# Antibody Fv mutants against a Rhodobacterales TfoX/Sxy family protein

Target, a TfoX/Sxy family protein from Rhodobacterales: MSLSDGDIAFAVDLFADLGALTTRKMFGGMCLYHDGTVFALQSSDGRLYLKTKDPIGLFDSQTDQFHNMPYYAVPEDLLDDPDAACAAARTALMALA

Starting Fv, with heavy (HC) and light (LC) chains each numbered sequentially: VH: QVQLQQPGAELVKPGASVKLSCKASGYTFTENRMNWVKQRPGQGLEWIGNIYPRNGRTNYNEKFKRKATLTVDTSSSTAYMQLSSLTSDDSAVYYCVRHDPVNPGKVYWGQGTLVTVSA VL: DIVMTQAAPSVSVTPGESVSISCRSSKSLQLRPGRHRLYWFLQRPGQSPQLLIYRGSNRASGVPDRFSGSGSGTAFTLRISRVEAEDVGVYYCLQYSKGRSTFGAGTKLELK

This is the structural model for those sequences.
């Protein structure tokens, strides 16, 4: 199934303080971009992943990987804490640059 | 290495205010919450509140909302807590603590500042 | 705010014995099975507190495996096996949810 408007709104709101957000729907899910750089993926079931090659360094744990792609699930601790979620996203973005 | 530098002691008079400092180094100051914790002599730990340095957003324990004010200076990587209208009940050690759900296994405590309120 | 209760203010143990310290929360701290918004700290005499356990059961770096955290929902236990003199101090549980924290009152561990 595809993402609901509520799922998309949740993801956008969670990362809003990052600024310069854009989104594109892809393969039943959605990718989130900051200033043109992809940093997050929301799968068709609404689950959020950050793009990183080092999930242990980013999250202090090996979270679930989105298939075989460099996207790892955002820990549940962060889903009700936009400041912490954005901090993780900024760390991931700096490592991609 | 992560370091949180606090002055060792402050001697203050009842009714005055004091501004405690916590200078951070060894990590990204703006992306990690700074917490403040009170401990009276021989007693337990009390969480006062925290501040997120990037945006200045604060959370306060209800008990301390009228007592403590948390601020930061990001240019110097320093967090501050102002305690107002001091009484003998405010005599305690005050710790700054880097503690954030982003890095839950990486918690760092300052050495603490002993505040003594004495007439 | 979430209330954290450590019912035992102290415990006395013989060196080499095992001990358990309990902590309860007024609301569920569960994120998922085996992962909770719960932390354990040790404060040795004259020192700043040190992290022992995070997320309910994960040992912090450098913490010996004789320390273990367990529990579910609202009830949590720190177990210390083969207690040593260096384990003397006060043990605090802490919850950290939605940017806010609450400490338990602490449990003092003393040697006989």
């Amino acid at each position: 199934m595809s993402l609901s408007d509520g799922d998309i709104a949740f993801a956008v709101d969670l990362f809003a303080d990052l600024g310069a957000l854009t989104t594109r729907k892809m393969f039943g899910g959605m990718c989130l971009y900051h200033d043109g750089t992809v940093f997050a993926l929301q799968s068709s079931d609404g689950r959020l992943y950050l793009k990183t090659k080092d999930p242990i360094g980013l999250f202090d744990s090996q979270t679930d990987q989105f298939h075989n792609m460099p996207y790892y699930a955002v820990p549940e601790d962060l889903l009700d804490d936009p400041d912490a979620a954005c901090a993780a996203a900024r760390t991931a973005l700096m490592a991609l640059a | 290495q992560v370091q949180l530098q606090q002055p060792g002691a402050e001697l203050v008079k009842p009714g005055a205010s004091v501004k405690l400092s916590c200078k951070a180094s060894g990590y990204t100051f703006t992306e990690n919450r700074m917490n403040w914790v009170k401990q009276r002599p021989g007693q337990g730990l009390e969480w006062i509140g925290n501040i997120y340095p990037r945006n200045g957003r604060t959370n306060y324990n209800e008990k301390f909302k009228r007592k403590a004010t948390l601020t930061v200076d990001t240019s110097s990587s320093t967090a501050y807590m102002q305690l107002s209208s001091l009484t003998s009940d405010d005599s305690a050690v005050y710790y700054c603590v880097r503690h954030d759900p982003v890095n839950p296994g990486k918690v760092y405590w300052g050495q603490g500042t002993l505040v003594t309120v004495s007439a | 705010d979430i209330v954290m209760t450590q019912a035992a203010p102290s415990v006395s143990v013989t060196p080499g014995e095992s001990v358990s310290i309990s902590c309860r929360s007024s609301k569920s701290l569960q994120l998922r099975p085996g992962r909770h918004r719960l932390y354990w700290f040790l404060q040795r005499p004259g020192q700043s507190p040190q992290l022992l356990i995070y997320r309910g059961s994960n040992r912090a770096s450098g913490v010996p495996d004789r320390f273990s955290g367990s529990g579910s929902g609202t009830a949590f236990t720190l177990r210390i096996s083969r207690v040593e003199a260096e384990d003397v101090g006060v043990y605090y549980c802490l919850q950290y949810s939605k940017g806010r924290s609450t400490f338990g009152a602490g449990t003092k561990l003393e040697l006989k």

All structures and outcomes here were computed, and none was tested by experiment.

## HC R57G + G105L + K106S

This mutant scored far below the starting sequence and could not be placed reliably on the target. In the parent, HC Arg57 of CDR-H2 formed salt bridges with target Asp17 and Asp83, which glycine cannot do. In CDR-H3, the HC Gly105 backbone hydrogen-bonded to target Asp60, which HC Lys106 only grazed.

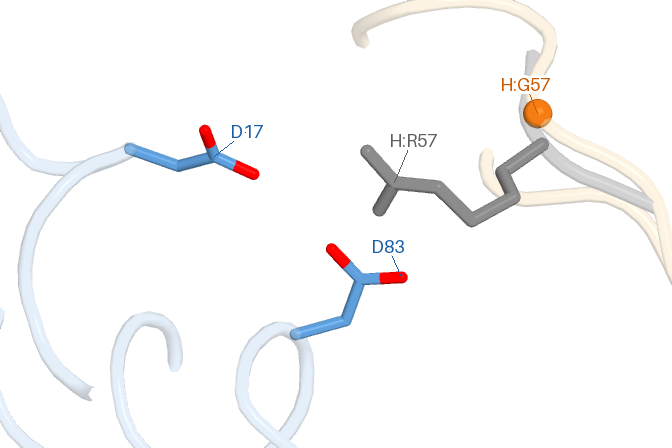
HC R57G overlaid on the parent pose near target Asp17 and Asp83, with the old side chain gray, the new orange and target residues blue. Throughout, dashed lines are the polar contacts of just the one model drawn; the text counts only contacts that most of the models share.

## HC R33E + R57S

The pair was predicted to be strongly deleterious, and no dependable pose emerged. HC Arg33 of CDR-H1 had paired with target Asp81 and Asp83. Glutamate would probably be repelled there, while serine at HC 57 removed further positive charge.

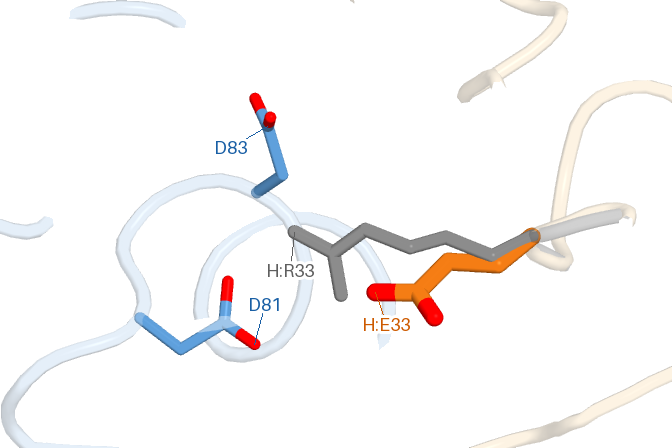
HC R33E overlaid on the parent pose beside target Asp81 and Asp83.

## HC R57F + LC R37G + LC K98R

By the model, this mutant was much less likely to bind, and its placement was uncertain. It removed HC Arg57 and also LC Arg37, the salt-bridge partner of target Asp80. LC Lys98 had rested against that same aspartate, but the effect of its conservative replacement could not be separated.

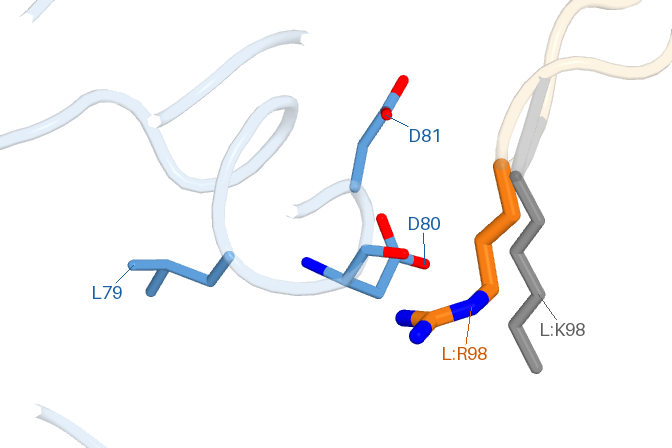
LC K98R overlaid on the parent pose near target Leu79, Asp80 and Asp81.

## HC R33M + HC D100I + LC R55L

These replacements were predicted to impair binding severely, leaving no credible complex. Hydrophobic side chains displaced HC Arg33 and LC Arg55, the CDR-L2 partner of target Asp77, and probably suited the carboxylates poorly. HC Asp100 had only brushed target Ala84.

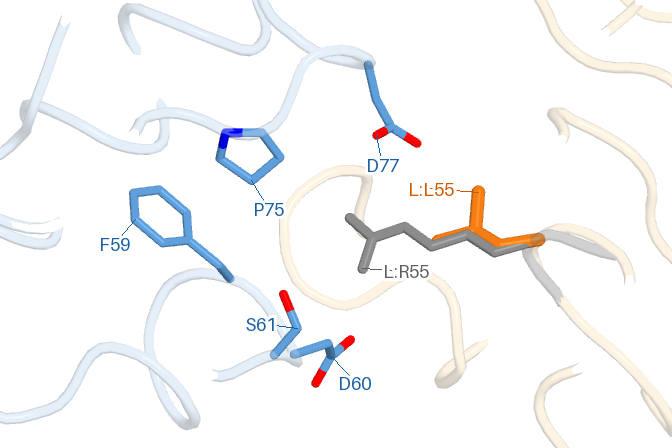
LC R55L overlaid on the parent pose near target Phe59, Asp60 and Asp77.

## HC P101W + LC R55N

The mutant scored far below the parent sequence, with an unreliable pose. HC Pro101 had lain against target Leu78, where tryptophan may have been too bulky or may have reshaped CDR-H3. Asparagine at LC 55 could not maintain the salt bridge to target Asp77.

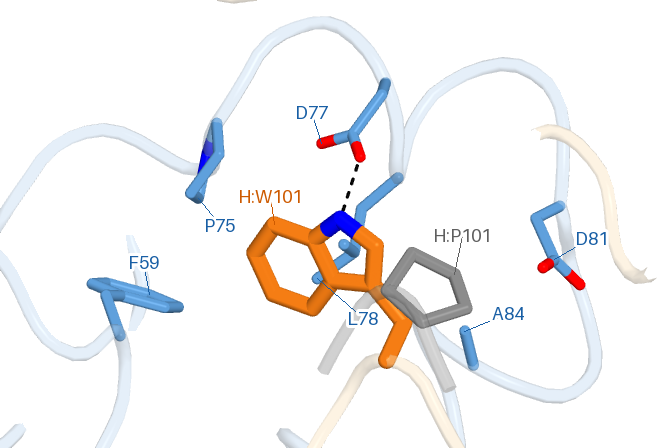
HC P101W among target Phe59, Leu78 and Ala84.

## HC G105S + LC R32I

This pair was predicted to improve binding and became the parent sequence. HC Ser105 kept the backbone hydrogen bond to target Asp60 and added another through its side chain. LC Ile32 still touched target Glu76, giving up the arginine's salt bridge but also its unfavorable proximity to target Arg47. Nearby in CDR-H3, HC Val102 gained contact with target Ala88 while HC Pro101 eased away from target Leu78. Either replacement could have supplied the gain.

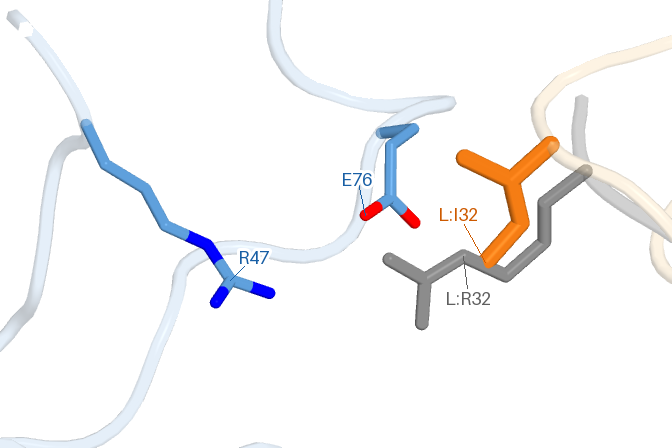
LC R32I beside target Arg47 and Glu76.

## HC D100V + V102L

The model judged these replacements very harmful and found no trustworthy pose. HC Val102 had fitted against target Leu78 and Ala88, and leucine may have had the wrong shape. HC Asp100 hardly met the target, so any cost there may have been to loop structure.

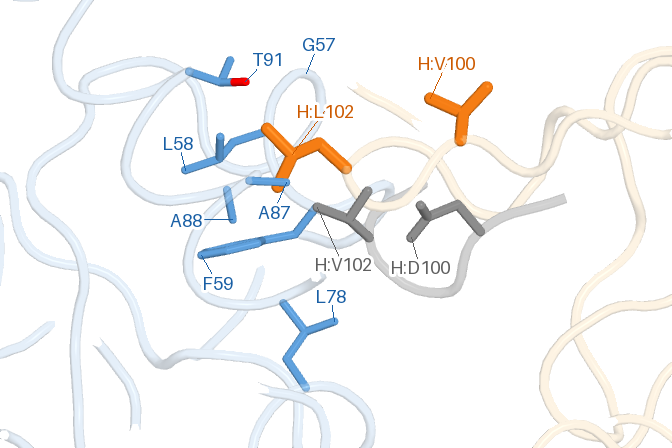
HC V102L and D100V overlaid on the parent pose near target Leu78, Ala87 and Ala88.

## HC V102M + S105N

Binding was predicted to be much poorer, and the orientation was unresolved. Methionine put a longer chain into the hydrophobic patch occupied by HC Val102. Asparagine can donate hydrogen bonds, but may have been too large to reproduce those of HC Ser105 with target Asp60.

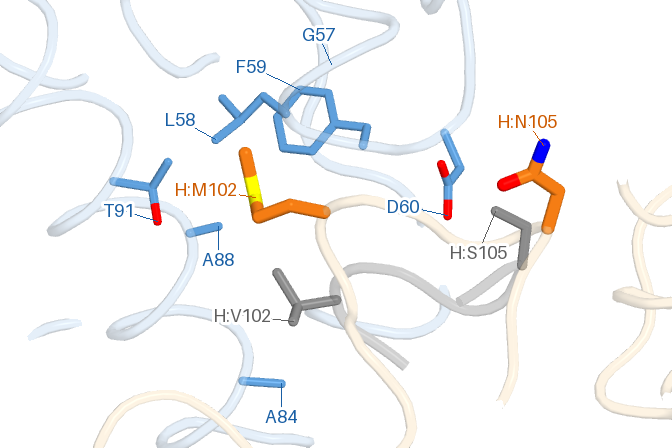
HC V102M and S105N overlaid on the parent pose near target Leu58, Asp60 and Ala88.

## HC V102I + LC L31I

This mutant was predicted to be neutral and was not carried forward. HC Ile102 shifted from target Leu78 toward Ala87 while keeping Ala88, and LC Ile31 preserved the leucine's contacts with target Glu76 and Asp77. Isoleucine shares valine's β-branch, which may explain why it was tolerated.

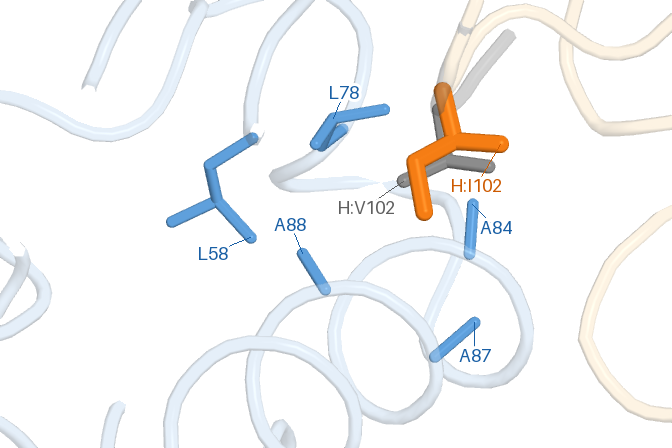
HC V102I among target Leu78, Ala87 and Ala88.

## HC P101E + LC Y54E + LC R55A

The combination scored far below the parent and yielded no convincing complex. Glutamates arrived at HC 101, near target Asp77 and Asp81, and at framework position LC 54, near target Asp60, making repulsion likely. LC Ala55 could neither pair with target Asp77 nor supply the arginine's hydrogen bond to the target Phe59 backbone.

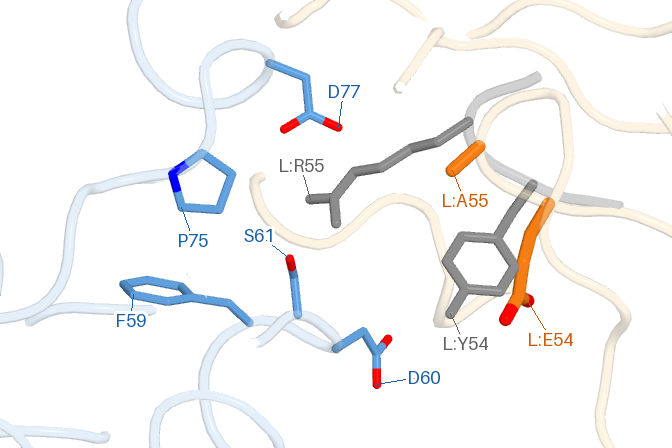
LC R55A and Y54E overlaid on the parent pose near target Phe59, Asp60 and Asp77.

## HC Y52F + N103R

Predicted to be beneficial, this pair entered the parent sequence. HC Phe52 stayed against target Asp83 and also reached Ala87, so the tyrosine hydroxyl appeared dispensable. HC Arg103 traded the asparagine's hydrogen bond to the target Leu58 backbone for packing along Leu58 and Asp60, bringing positive charge to an acidic loop. HC Pro101 regained target Leu78. Neither replacement was tested alone.

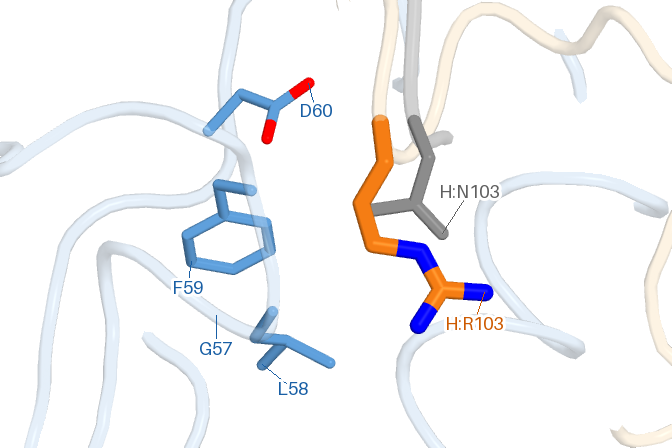
HC N103R beside target Leu58, Phe59 and Asp60.

## HC R33Y + LC I32R + LC R35S

The mutant scored above the parent sequence and replaced it. HC Tyr33 exchanged the arginine's salt bridge with target Asp81 for a hydrogen bond and packing, so charge was not essential there. Restored LC Arg32 paired with target Glu76, despite nearby Arg47, as LC Ser35 relinquished that salt bridge.

HC Pro101 gained target Ala84 and HC Val102 gained Leu78 and Ala87, while HC Glu31 and Phe52 lost some packing. Closer seating of CDR-H3 may have contributed.

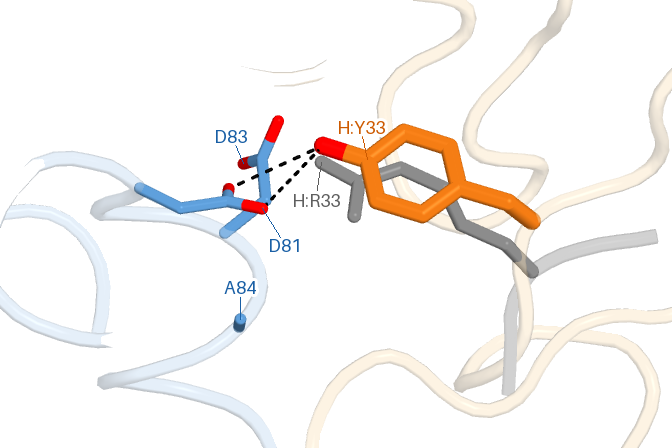
HC R33Y beside target Asp81, Asp83 and Ala84.

## HC R57G + P104E

A large loss of binding was predicted, with no settled pose. The HC Arg57 salt bridges to target Asp17 and Asp83 were again removed. HC Pro104 had sat against target Asp60, where glutamate would both oppose the charge and loosen the loop.

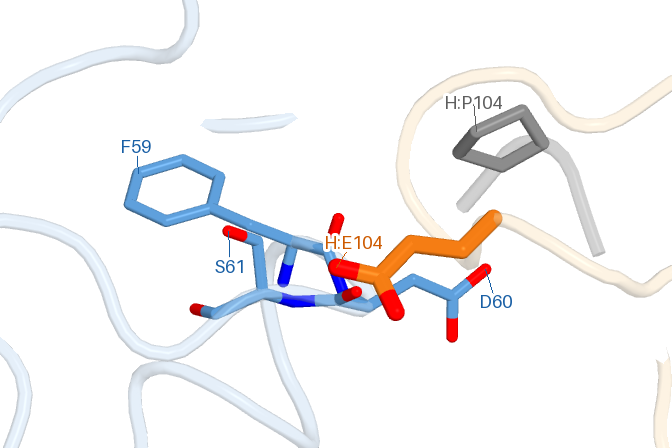
HC P104E overlaid on the parent pose near target Phe59, Asp60 and Ser61.

## HC N55Y + LC Y54H + LC G99Y

This mutant was far less likely to bind, by the model. HC Tyr55 lay against target Asp17 and Asp83 but lacked the asparagine's hydrogen bond to Asp83. LC His54 lost the tyrosine's packing with target Asp60, and LC Tyr99 merely skimmed target Asp80. The hydrogen bond from LC Tyr96 to target Asp81 also disappeared, although LC Arg37 gained contact with target Asp77. The added bulk apparently did not compensate for the losses.

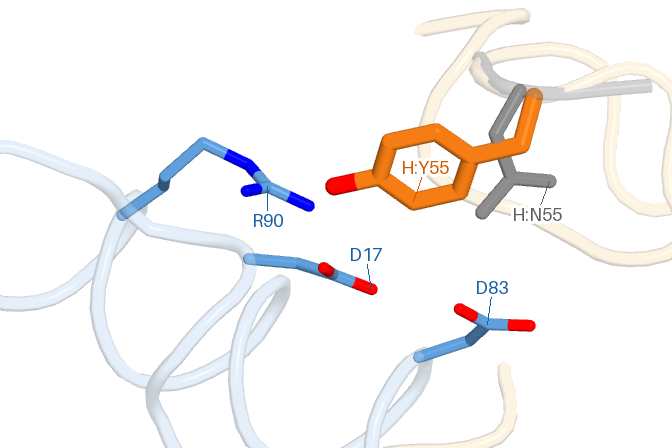
HC N55Y near target Asp17, Asp83 and Arg90.

## HC Y33R + HC S105G + LC R32Y

These replacements were predicted to be highly deleterious and left the pose in doubt. The reversions removed the HC Tyr33 and Ser105 side-chain hydrogen bonds to target Asp81 and Asp60, and LC Tyr32 could not form a salt bridge with target Glu76. With LC Arg35 already gone, that glutamate probably lacked any charged partner.

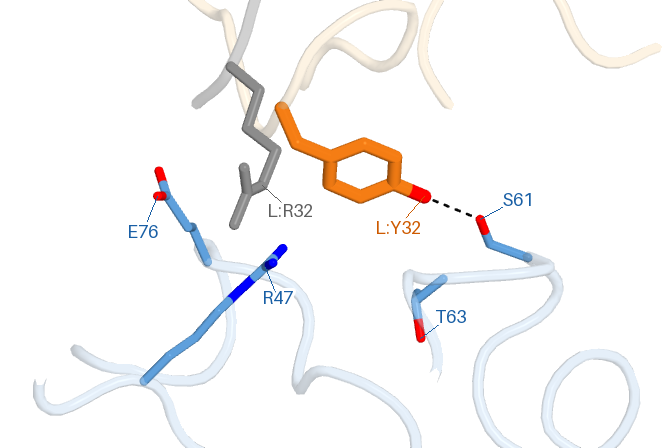
LC R32Y near target Arg47 and Glu76.

## HC F52L + LC L31R

The pair scored far below the parent. HC Leu52 still contacted target Asp83, but LC Arg31 lost the leucine's packing against target Glu76 and Asp77, making only glancing contact with Glu76 and Asp80. These changes only partly explain so large a drop, though extra positive charge was evidently not sufficient.

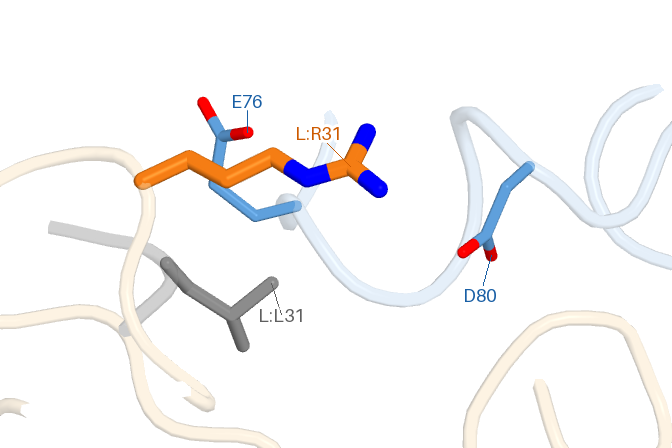
LC L31R near target Glu76 and Asp80, with the parent overlaid on the mutant pose.

## LC R55K + Y96N

The model rated this pair harmless but no better, so the parent sequence was retained. LC Lys55 kept the salt bridge to target Asp77 without the arginine's contacts to Phe59 and Pro75. LC Asn96 lost the hydrogen bond to target Asp81, and LC Lys98 left target Asp80. New packing, including HC Val102 against target Phe59, may have compensated. Since leucine, asparagine and alanine at LC 55 all accompanied large losses, charge seemed to matter most there.

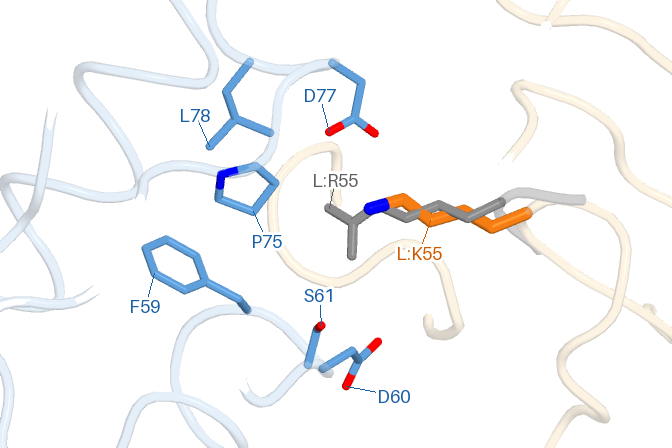
LC R55K near target Phe59, Pro75 and Asp77.

## The resulting design

The best design carried HC R33Y + Y52F + N103R + G105S and LC R35S. It scored far above the start, with a confidently modelled interface.

Final sequence: VH: QVQLQQPGAELVKPGASVKLSCKASGYTFTENYMNWVKQRPGQGLEWIGNIFPRNGRTNYNEKFKRKATLTVDTSSSTAYMQLSSLTSDDSAVYYCVRHDPVRPSKVYWGQGTLVTVSA VL: DIVMTQAAPSVSVTPGESVSISCRSSKSLQLRPGSHRLYWFLQRPGQSPQLLIYRGSNRASGVPDRFSGSGSGTAFTLRISRVEAEDVGVYYCLQYSKGRSTFGAGTKLELK

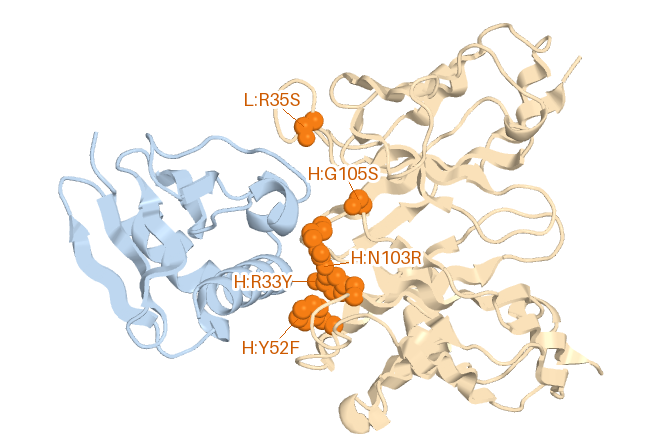
The final complex, with the target pale blue, the binder pale orange and side chains that differ from the start as orange spheres.

## What this target wants from a binder

The predictions favored well-placed cations on this acidic surface: HC Arg57 at target Asp17 and Asp83, arginine or lysine at LC 55 for Asp77, LC Arg37 at Asp80, and an arginine in CDR-L1 for Glu76. They also favored neutral hydrogen-bond donors, namely HC Tyr33 at target Asp81, HC Asn55 at Asp83 and HC Ser105 at Asp60, with HC Arg103 lying alongside that last aspartate.

The hydrophobic patch of target Leu78, Ala84, Ala87 and Ala88 suited HC Pro101 and a β-branched valine or isoleucine at HC 102. Leucine or isoleucine served at LC 31, and an aromatic ring at HC 52.

The model disfavored mutants that placed glutamate near the target's aspartates, stripped the charge from HC 57 or LC 55, or added much bulk at HC 55, 101 or 105. Because replacements always came in combination, each of these preferences remains an inference.